Nanobody mutants against YbeY

The target is endoribonuclease YbeY from Moorella thermoacetica: MECSINNQQADYPVGEELLSTLNRVLQAAAAAEGVAGEAEVSLTLVDDAAIKELNRTYRGVDAPTDVLSFALEEKGPDEPAYADPGGDKLLGDIIISVPTAVRQAGEYGHSLARELAFLAVHGFLHLLGYDHDTAAGAADMEARQEAILAGVGLRR

The starting nanobody, numbered sequentially rather than by an antibody scheme, is: EVQLVESGGGLVQPGGSLRLSCAASGFAFSLALVAWYRQAPGKGRELVAGINVLGIPTYADSVKGRFTISRDNAKNTLYLQMNSLRPEDTAVYYCAAYEFLRGEILRATTYWGQGTLVTVSS

Here is the predicted structure of the unmutated complex.
């Protein structure tokens, strides 16, 4: 899987080690979910103002959020969401607010790296069509997220 | 009612340049993620370049440094500037747009153009 990670915020330092960790986490998520190597995903780190604007524009909520996922799922009755139709596929964009992740890491007692990795995996599973609208769906997503994070050495 | 119409394809010599255009109508173009794909004879359709909802461009490795994607929201038009063209760039080029409807889950409806042929003669 091709993974593009972009830092578009300056509120908190994001070094090469953290960007490398996020790349490894997304590659592990792709492998665990059987995503084809020709697929592509983008992760962009933003501030609260940028994600608030996206949240207002696309969800009608004038407030920051921790992560937004923009899934590029094709509408077709005979085409599975992430099946390779014989070419490269953009899975979508994951947008994370670093300031919100910093606050959440403090609240949960996690490192920033752990929190950003969690949000990246969470957003990635949403691109693949998982959701947590039901208790069963939420438990399934949580189990998948924790398995992926454990596999790259990030403890809860 | 949704339309994506590509233009600007044609025959060009290696090393030459072309500019593709894609005129969009029938949806909120400025809110869409947009991309160029291509399909060479006997090959699957592949991503060439895209612009995400933050306006950040991405490029396939095979075209980085040679192709430039851009958009003009006032004209509802997507562009692909192709420089230093090679015979392996020969393909039908397709415009794609991903419209996100407001809701709890941000999933796109995908629209495709009819394609424009680019031939780079050796």
């Amino acid at each position: 899987m091709e993974c593009s990670i972009n830092n578009q915020q300056a509120d908190y330092p994001v070094g090469e080690e953290l960007l490398s960790t996020l790349n490894r986490v997304l590659q592990a998520a792709a492998a665990a979910e059987g995503v084809a190597g020709e697929a592509e995903v983008s992760l962009t780190l933003v501030d609260d103002a940028a994600i608030k604007e996206l949240n207002r524009t696309y969800r009608g909520v004038d407030a920051p959020t921790d992560v937004l996922s923009f899934a590029l799922e094709e509408k077709g009755p005979d085409e599975p969401a992430y099946a390779d139709p014989g070419g490269d596929k953009l899975l979508g964009d994951i947008i994370i607010s670093v300031p919100t992740a910093v606050r959440q890491a403090g609240e949960y007692g996690h490192s920033l790296a752990r929190e950003l990795a969690f949000l990246a995996v969470h957003g990635f599973l949403h691109l693949l069509g998982y959701d947590h609208d039901t208790a069963a769906g939420a438990a399934d997503m949580e189990a998948r997220q924790e398995a992926i994070l454990a596999g790259v050495g990030l403890r809860r | 009612e949704v339309q994506l119409v590509e233009s600007g394809g044609g025959l060009v010599q290696p090393g030459g340049s072309l500019r593709l255009s894609c005129a969009a109508s029938g949806f909120a173009f400025s809110l869409a993620l947009v991309a160029w794909y291509r399909q060479a004879p006997g090959k699957g359709r592949e991503l060439v370049a895209g612009i995400n909802v933050l306006g950040i461009p991405t490029y396939a490795d095979s075209v980085k440094g040679r192709f430039t994607i851009s958009r003009d929201n006032a004209k509802n038009t997507l562009y692909l500037q192709m420089n230093s063209l090679r015979p392996e760039d020969t393909a039908v080029y397709y415009c794609a747009a991903y419209e996100f409807l407001r809701g709890e889950i941000l999933r796109a409806t995908t629209y495709w153009g009819q394609g424009t042929l680019v031939t780079v003669s050796s």

All structures and binding outcomes here are computed predictions, not measurements.

1. Q: What does Tyr98→Ile/Phe100→Met do in the binder's CDR3? A: The modelled interaction gets much weaker than in the starting design, the first baseline. Both original rings rest against target Leu72, and Phe100 also meets target Tyr58 and Phe70. The mutant cannot be placed reliably. Aromatic rings probably suit this hydrophobic patch, but the two mutations share the result.

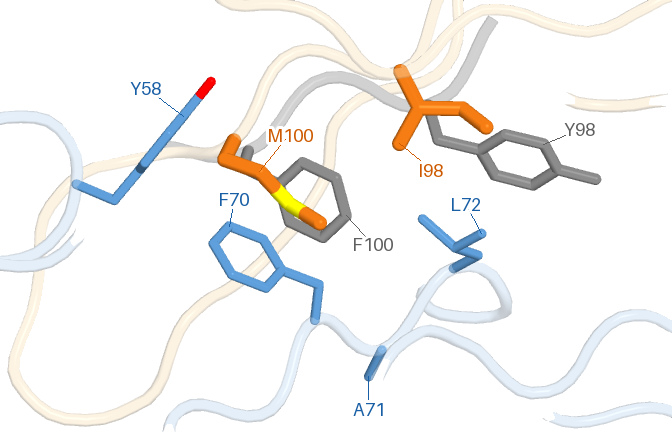
Tyr98→Ile/Phe100→Met, with old side chains in gray, new ones in orange, and target Tyr58, Phe70, Ala71 and Leu72 in blue. Throughout, dashed lines are the polar contacts of just the one model drawn; the text follows the consensus of the predictions, so the two can differ.

2. Q: How does Tyr98→Arg fare alone? A: It weakens the modelled interaction. The ring that lay against target Leu72 is gone, and the binder's position becomes uncertain. A charged side chain is plausibly a poor partner for leucine.

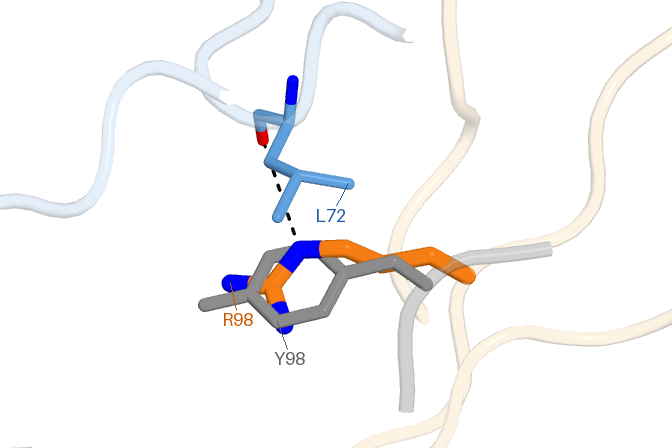
Tyr98→Arg beside target Leu72.

3. Q: What follows from Leu106→Gly in CDR3? A: The predicted interaction is weaker. Leucine nestles among target Tyr58, Arg59, Leu68, Ser69 and Phe70, with a backbone hydrogen bond to target Ala71. The mutant yields no dependable complex, perhaps because glycine leaves that space empty and loosens the loop.

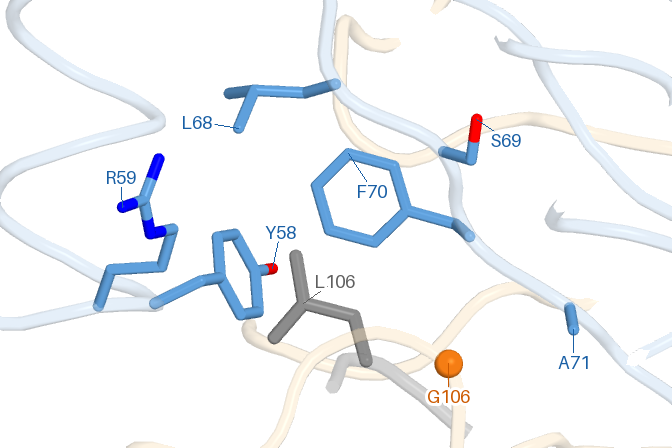
Leu106→Gly with target Tyr58, Arg59 and Leu68 through Ala71.

4. Q: What about Thr109→Arg, also in CDR3? A: The modelled interaction gets stronger, and this mutant becomes the baseline. Threonine has no lasting target contact, while arginine just grazes target Glu74. Elsewhere, binder Leu31 gains contact with target Thr57, binder Ile105 reaches target His126 and Asp131, and binder Glu46 no longer sits near the like-charged target Asp88. Charge attraction and a shift in seating may both contribute.

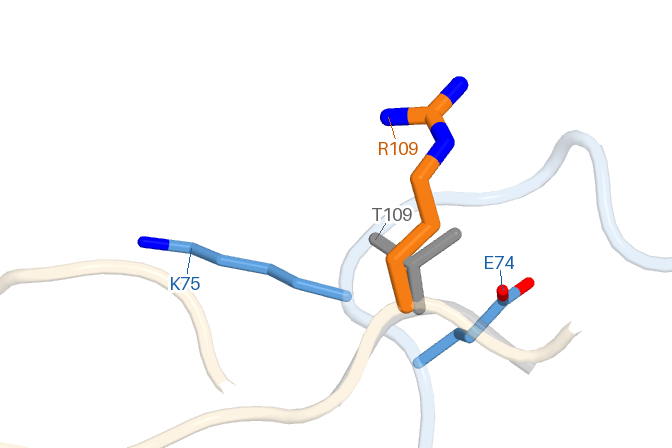
Thr109→Arg with target Glu74 and Lys75.

5. Q: How does the CDR3 pair Arg107→Leu/Thr110→Tyr compare? A: A much weaker modelled interaction results. In the baseline, Arg107 brushes target Ala71, Glu73, His126 and Gly129, and the Thr110 backbone hydrogen-bonds to target Glu74. The mutant has no trustworthy placement. Lost positive charge or added bulk near these glutamates could be responsible.

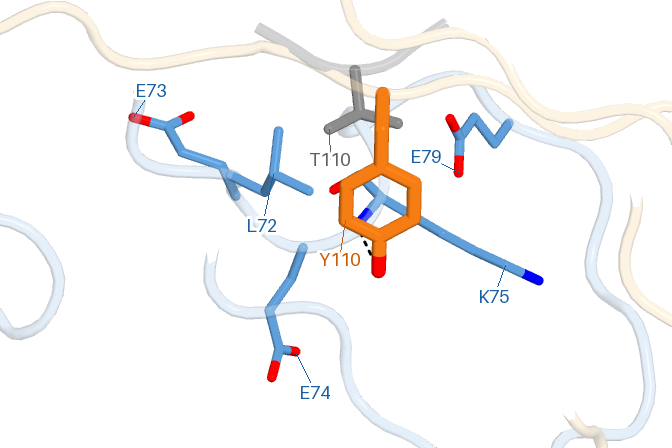
Thr110→Tyr with target Leu72, Glu73, Glu74, Lys75 and Glu79.

6. Q: What happens with Arg107→Thr? A: The modelled interaction weakens. Threonine settles against target Glu73 in place of arginine's light contacts, but binder Leu31 loses target Thr57, and binder Ile105 loses target His126 and Asp131. A long, positive side chain here may help seat the binder.

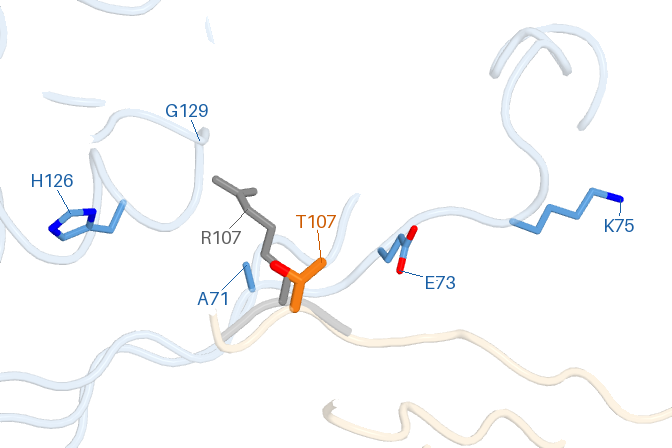
Arg107→Thr with target Ala71, Glu73, Lys75, His126 and Gly129.

7. Q: What is the effect of Leu106→Phe? A: The predicted interaction becomes far weaker. Phenylalanine keeps leucine's contacts with target Tyr58, Arg59, Phe70 and Ala71 and adds Leu68 and Ser69, while binder Asn52 parts from target Asp93. These contacts hardly explain so large a drop, though the ring may be too bulky.

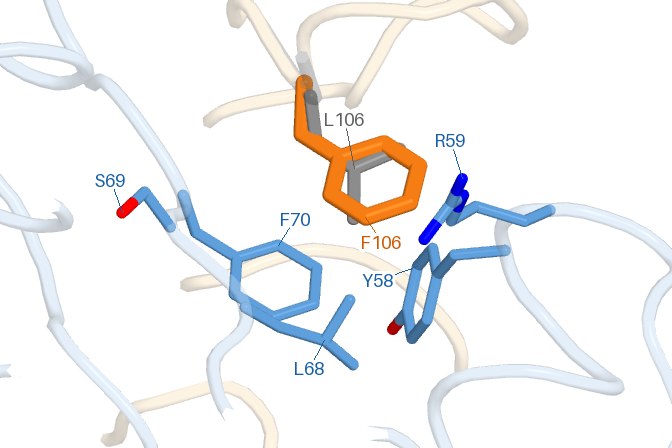
Leu106→Phe among target Tyr58, Arg59, Leu68, Ser69 and Phe70.

8. Q: What comes of Val34→Leu/Ile105→Val, in CDR1 and CDR3? A: Together they strengthen the modelled interaction, and both join the baseline. Position 34 has no steady target contact before or after. Val105 keeps target His126 but gives up Asp131. Binder Glu104 gains a hydrogen bond to target His132, and binder Leu106 a backbone one to target Ser69, although binder Glu46 again approaches target Asp88. The loop may fit more closely, but neither mutation can be credited alone.

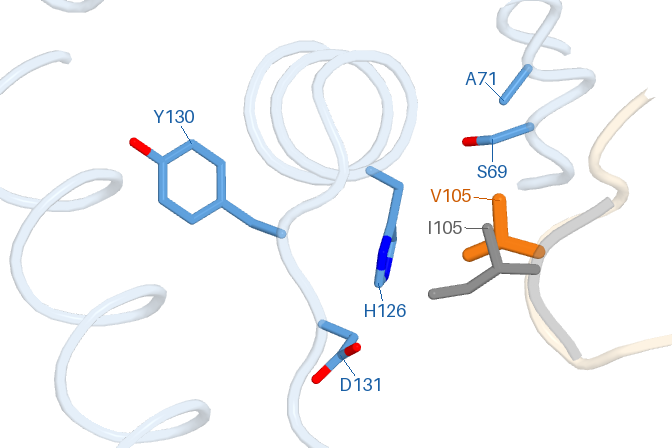
Ile105→Val with target Ser69, Ala71, His126, Tyr130 and Asp131.

9. Q: How does Arg102→Pro in CDR3 turn out? A: The modelled interaction grows stronger, so proline is carried forward. Arginine lies against target Arg59, whereas proline only skims target Tyr58. The gain may come from separating two positive charges or from stiffening the loop.

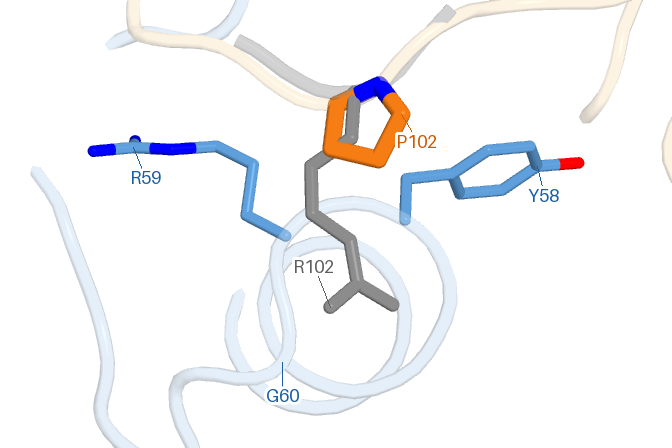
Arg102→Pro near target Tyr58, Arg59 and Gly60.

10. Q: And Leu106→Pro? A: This mutant has a weaker predicted interaction. Proline retains target Arg59, Phe70 and the Ala71 bond, but loses Tyr58 and the backbone bond to Ser69. Its short ring and missing amide hydrogen likely account for this, outweighing a new hydrogen bond from the binder's Glu104 backbone to target Arg59.

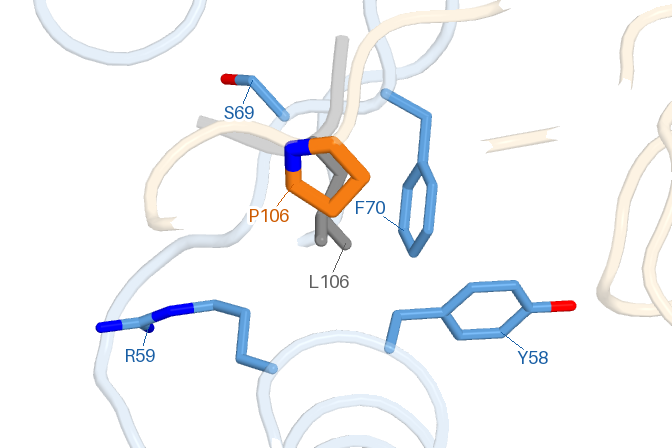
Leu106→Pro with target Tyr58, Arg59, Ser69 and Phe70.

11. Q: What does Arg107→Lys do? A: The modelled interaction is essentially unchanged, and the baseline keeps arginine. A hydrogen bond to the backbone of target His126 gives way to a salt bridge with target Glu74, apparently an even trade between long, positive side chains.

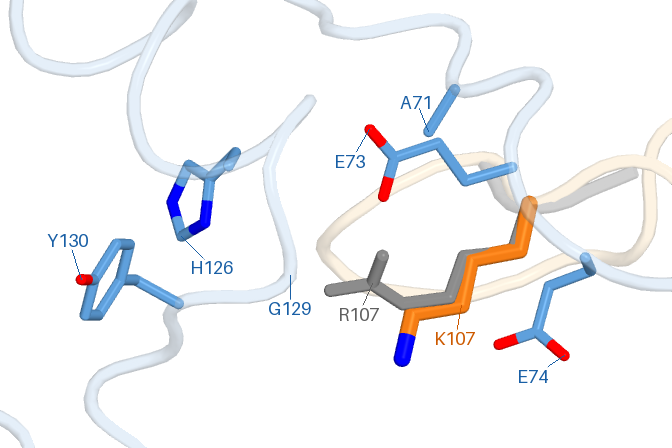
Arg107→Lys with target residues including Glu73, Glu74 and His126.

12. Q: How does Leu54→Lys fare in the binder's CDR2? A: The modelled interaction gets weaker. Leucine fits against the target's Thr44, Leu54 and Ile95, while lysine makes only glancing contact with the target's Gln8, Leu54 and Ile95. This largely nonpolar patch probably accommodates a charge poorly.

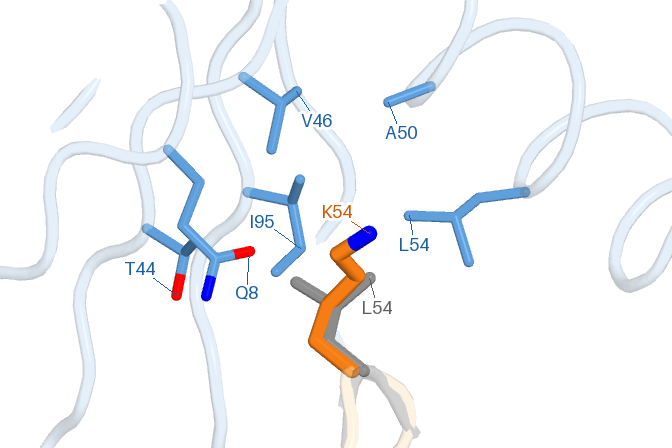
Binder Leu54→Lys with target residues including Gln8, Thr44, Leu54 and Ile95.

13. Q: What results from Leu106→Gln? A: The predicted interaction weakens sharply. Glutamine preserves the backbone bonds and contact with target Tyr58 and Phe70, and it hydrogen-bonds to the Tyr58 backbone. It loses target Arg59, however, and binder Arg107 loses its bond to target His126, while binder Ile56 gains target Thr44. Burying a polar amide may cost more than the new bond repays.

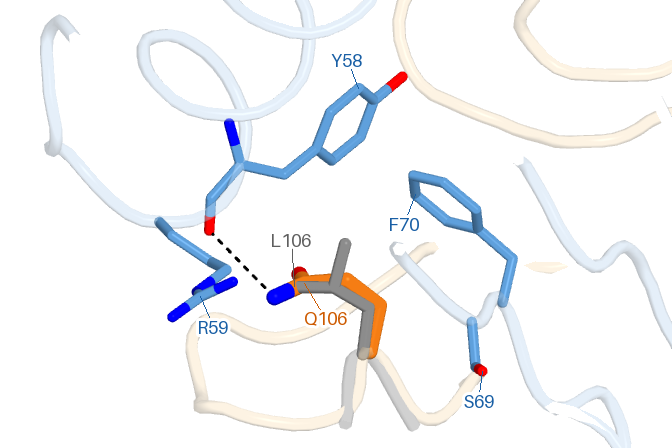
Leu106→Gln beside target Tyr58, Arg59, Ser69 and Phe70.

14. Q: What about Gly103→Glu in CDR3? A: The modelled interaction comes out weaker. Either residue only brushes target Arg59, so contacts offer no explanation. Glycine may permit a turn that other residues resist.

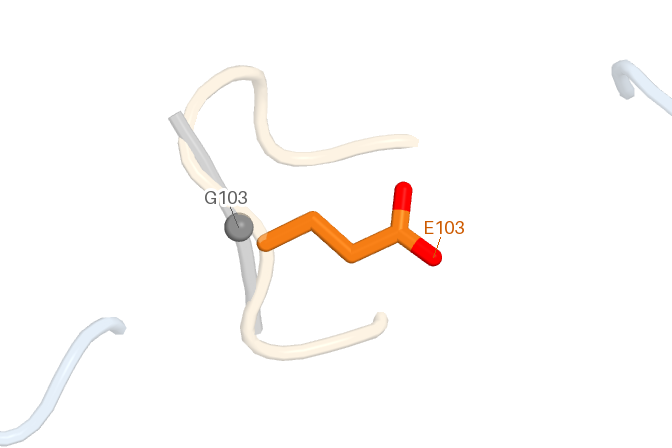
Gly103→Glu, with no target residue near enough to draw.

15. Q: How does Gly103→Trp/Leu106→Thr compare? A: The modelled interaction is much weaker. Tryptophan finds no steady partner, and threonine reduces leucine's contacts to a faint touch on target Ala71. Binder Asn52 loses its hydrogen bond to target Asp93, binder Ile56 replaces binder Leu54 against target Thr44, and binder Val105 trades target His126 for Arg59. Both mutated positions are sensitive individually, so either could contribute.

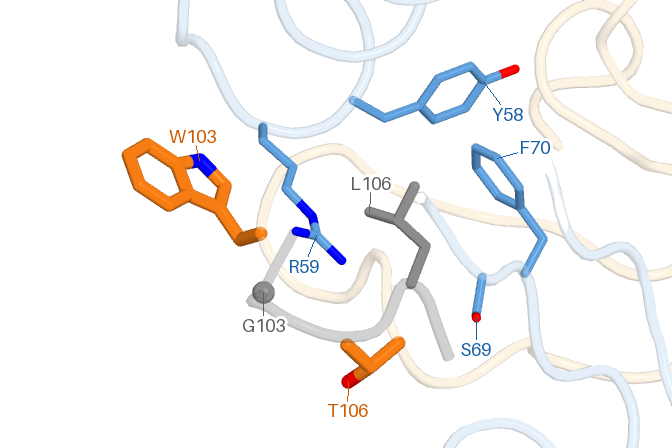
Gly103→Trp/Leu106→Thr with target Tyr58, Arg59, Ser69 and Phe70.

The best design carries Val34→Leu/Arg102→Pro/Ile105→Val/Thr109→Arg, and its modelled interaction is much stronger than the starting design's: EVQLVESGGGLVQPGGSLRLSCAASGFAFSLALLAWYRQAPGKGRELVAGINVLGIPTYADSVKGRFTISRDNAKNTLYLQMNSLRPEDTAVYYCAAYEFLPGEVLRARTYWGQGTLVTVSS

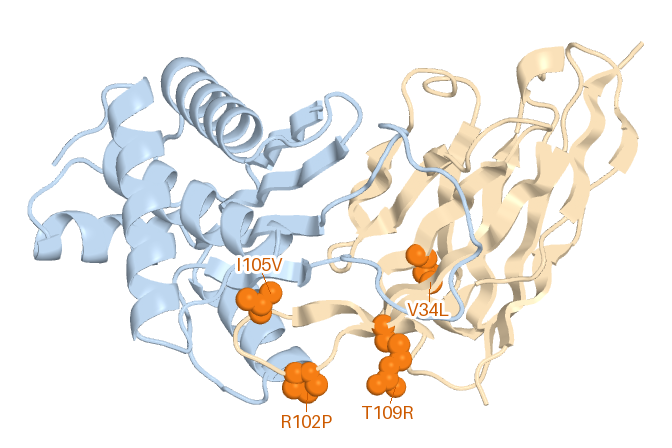
The final complex, with the target pale blue, the binder pale orange and the changed side chains as orange spheres.

The predictions favor a hydrophobic CDR3 surface against target Tyr58, Phe70 and Leu72. On the binder, that means aromatic residues at 98 and probably 100, and leucine at 106, whose size and nonpolar character seem to fit best. Binder Leu106 pairs its backbone with target Ser69 and Ala71, and binder Ala108 also bonds to Ala71. In CDR2, binder Val53 joins the same patch, while a nonpolar residue at 54 covers target Thr44, Leu54 and Ile95.

Around this core, the models prefer a binder with arginine or lysine at 107, arginine at 109 near target Glu74, proline at 102, glycine at 103, and Leu34 together with Val105. They disfavor charge at binder positions 54 and 98, arginine at 102 beside target Arg59, a shorter neutral residue at 107, and every tested replacement for Leu106, even those that add contacts.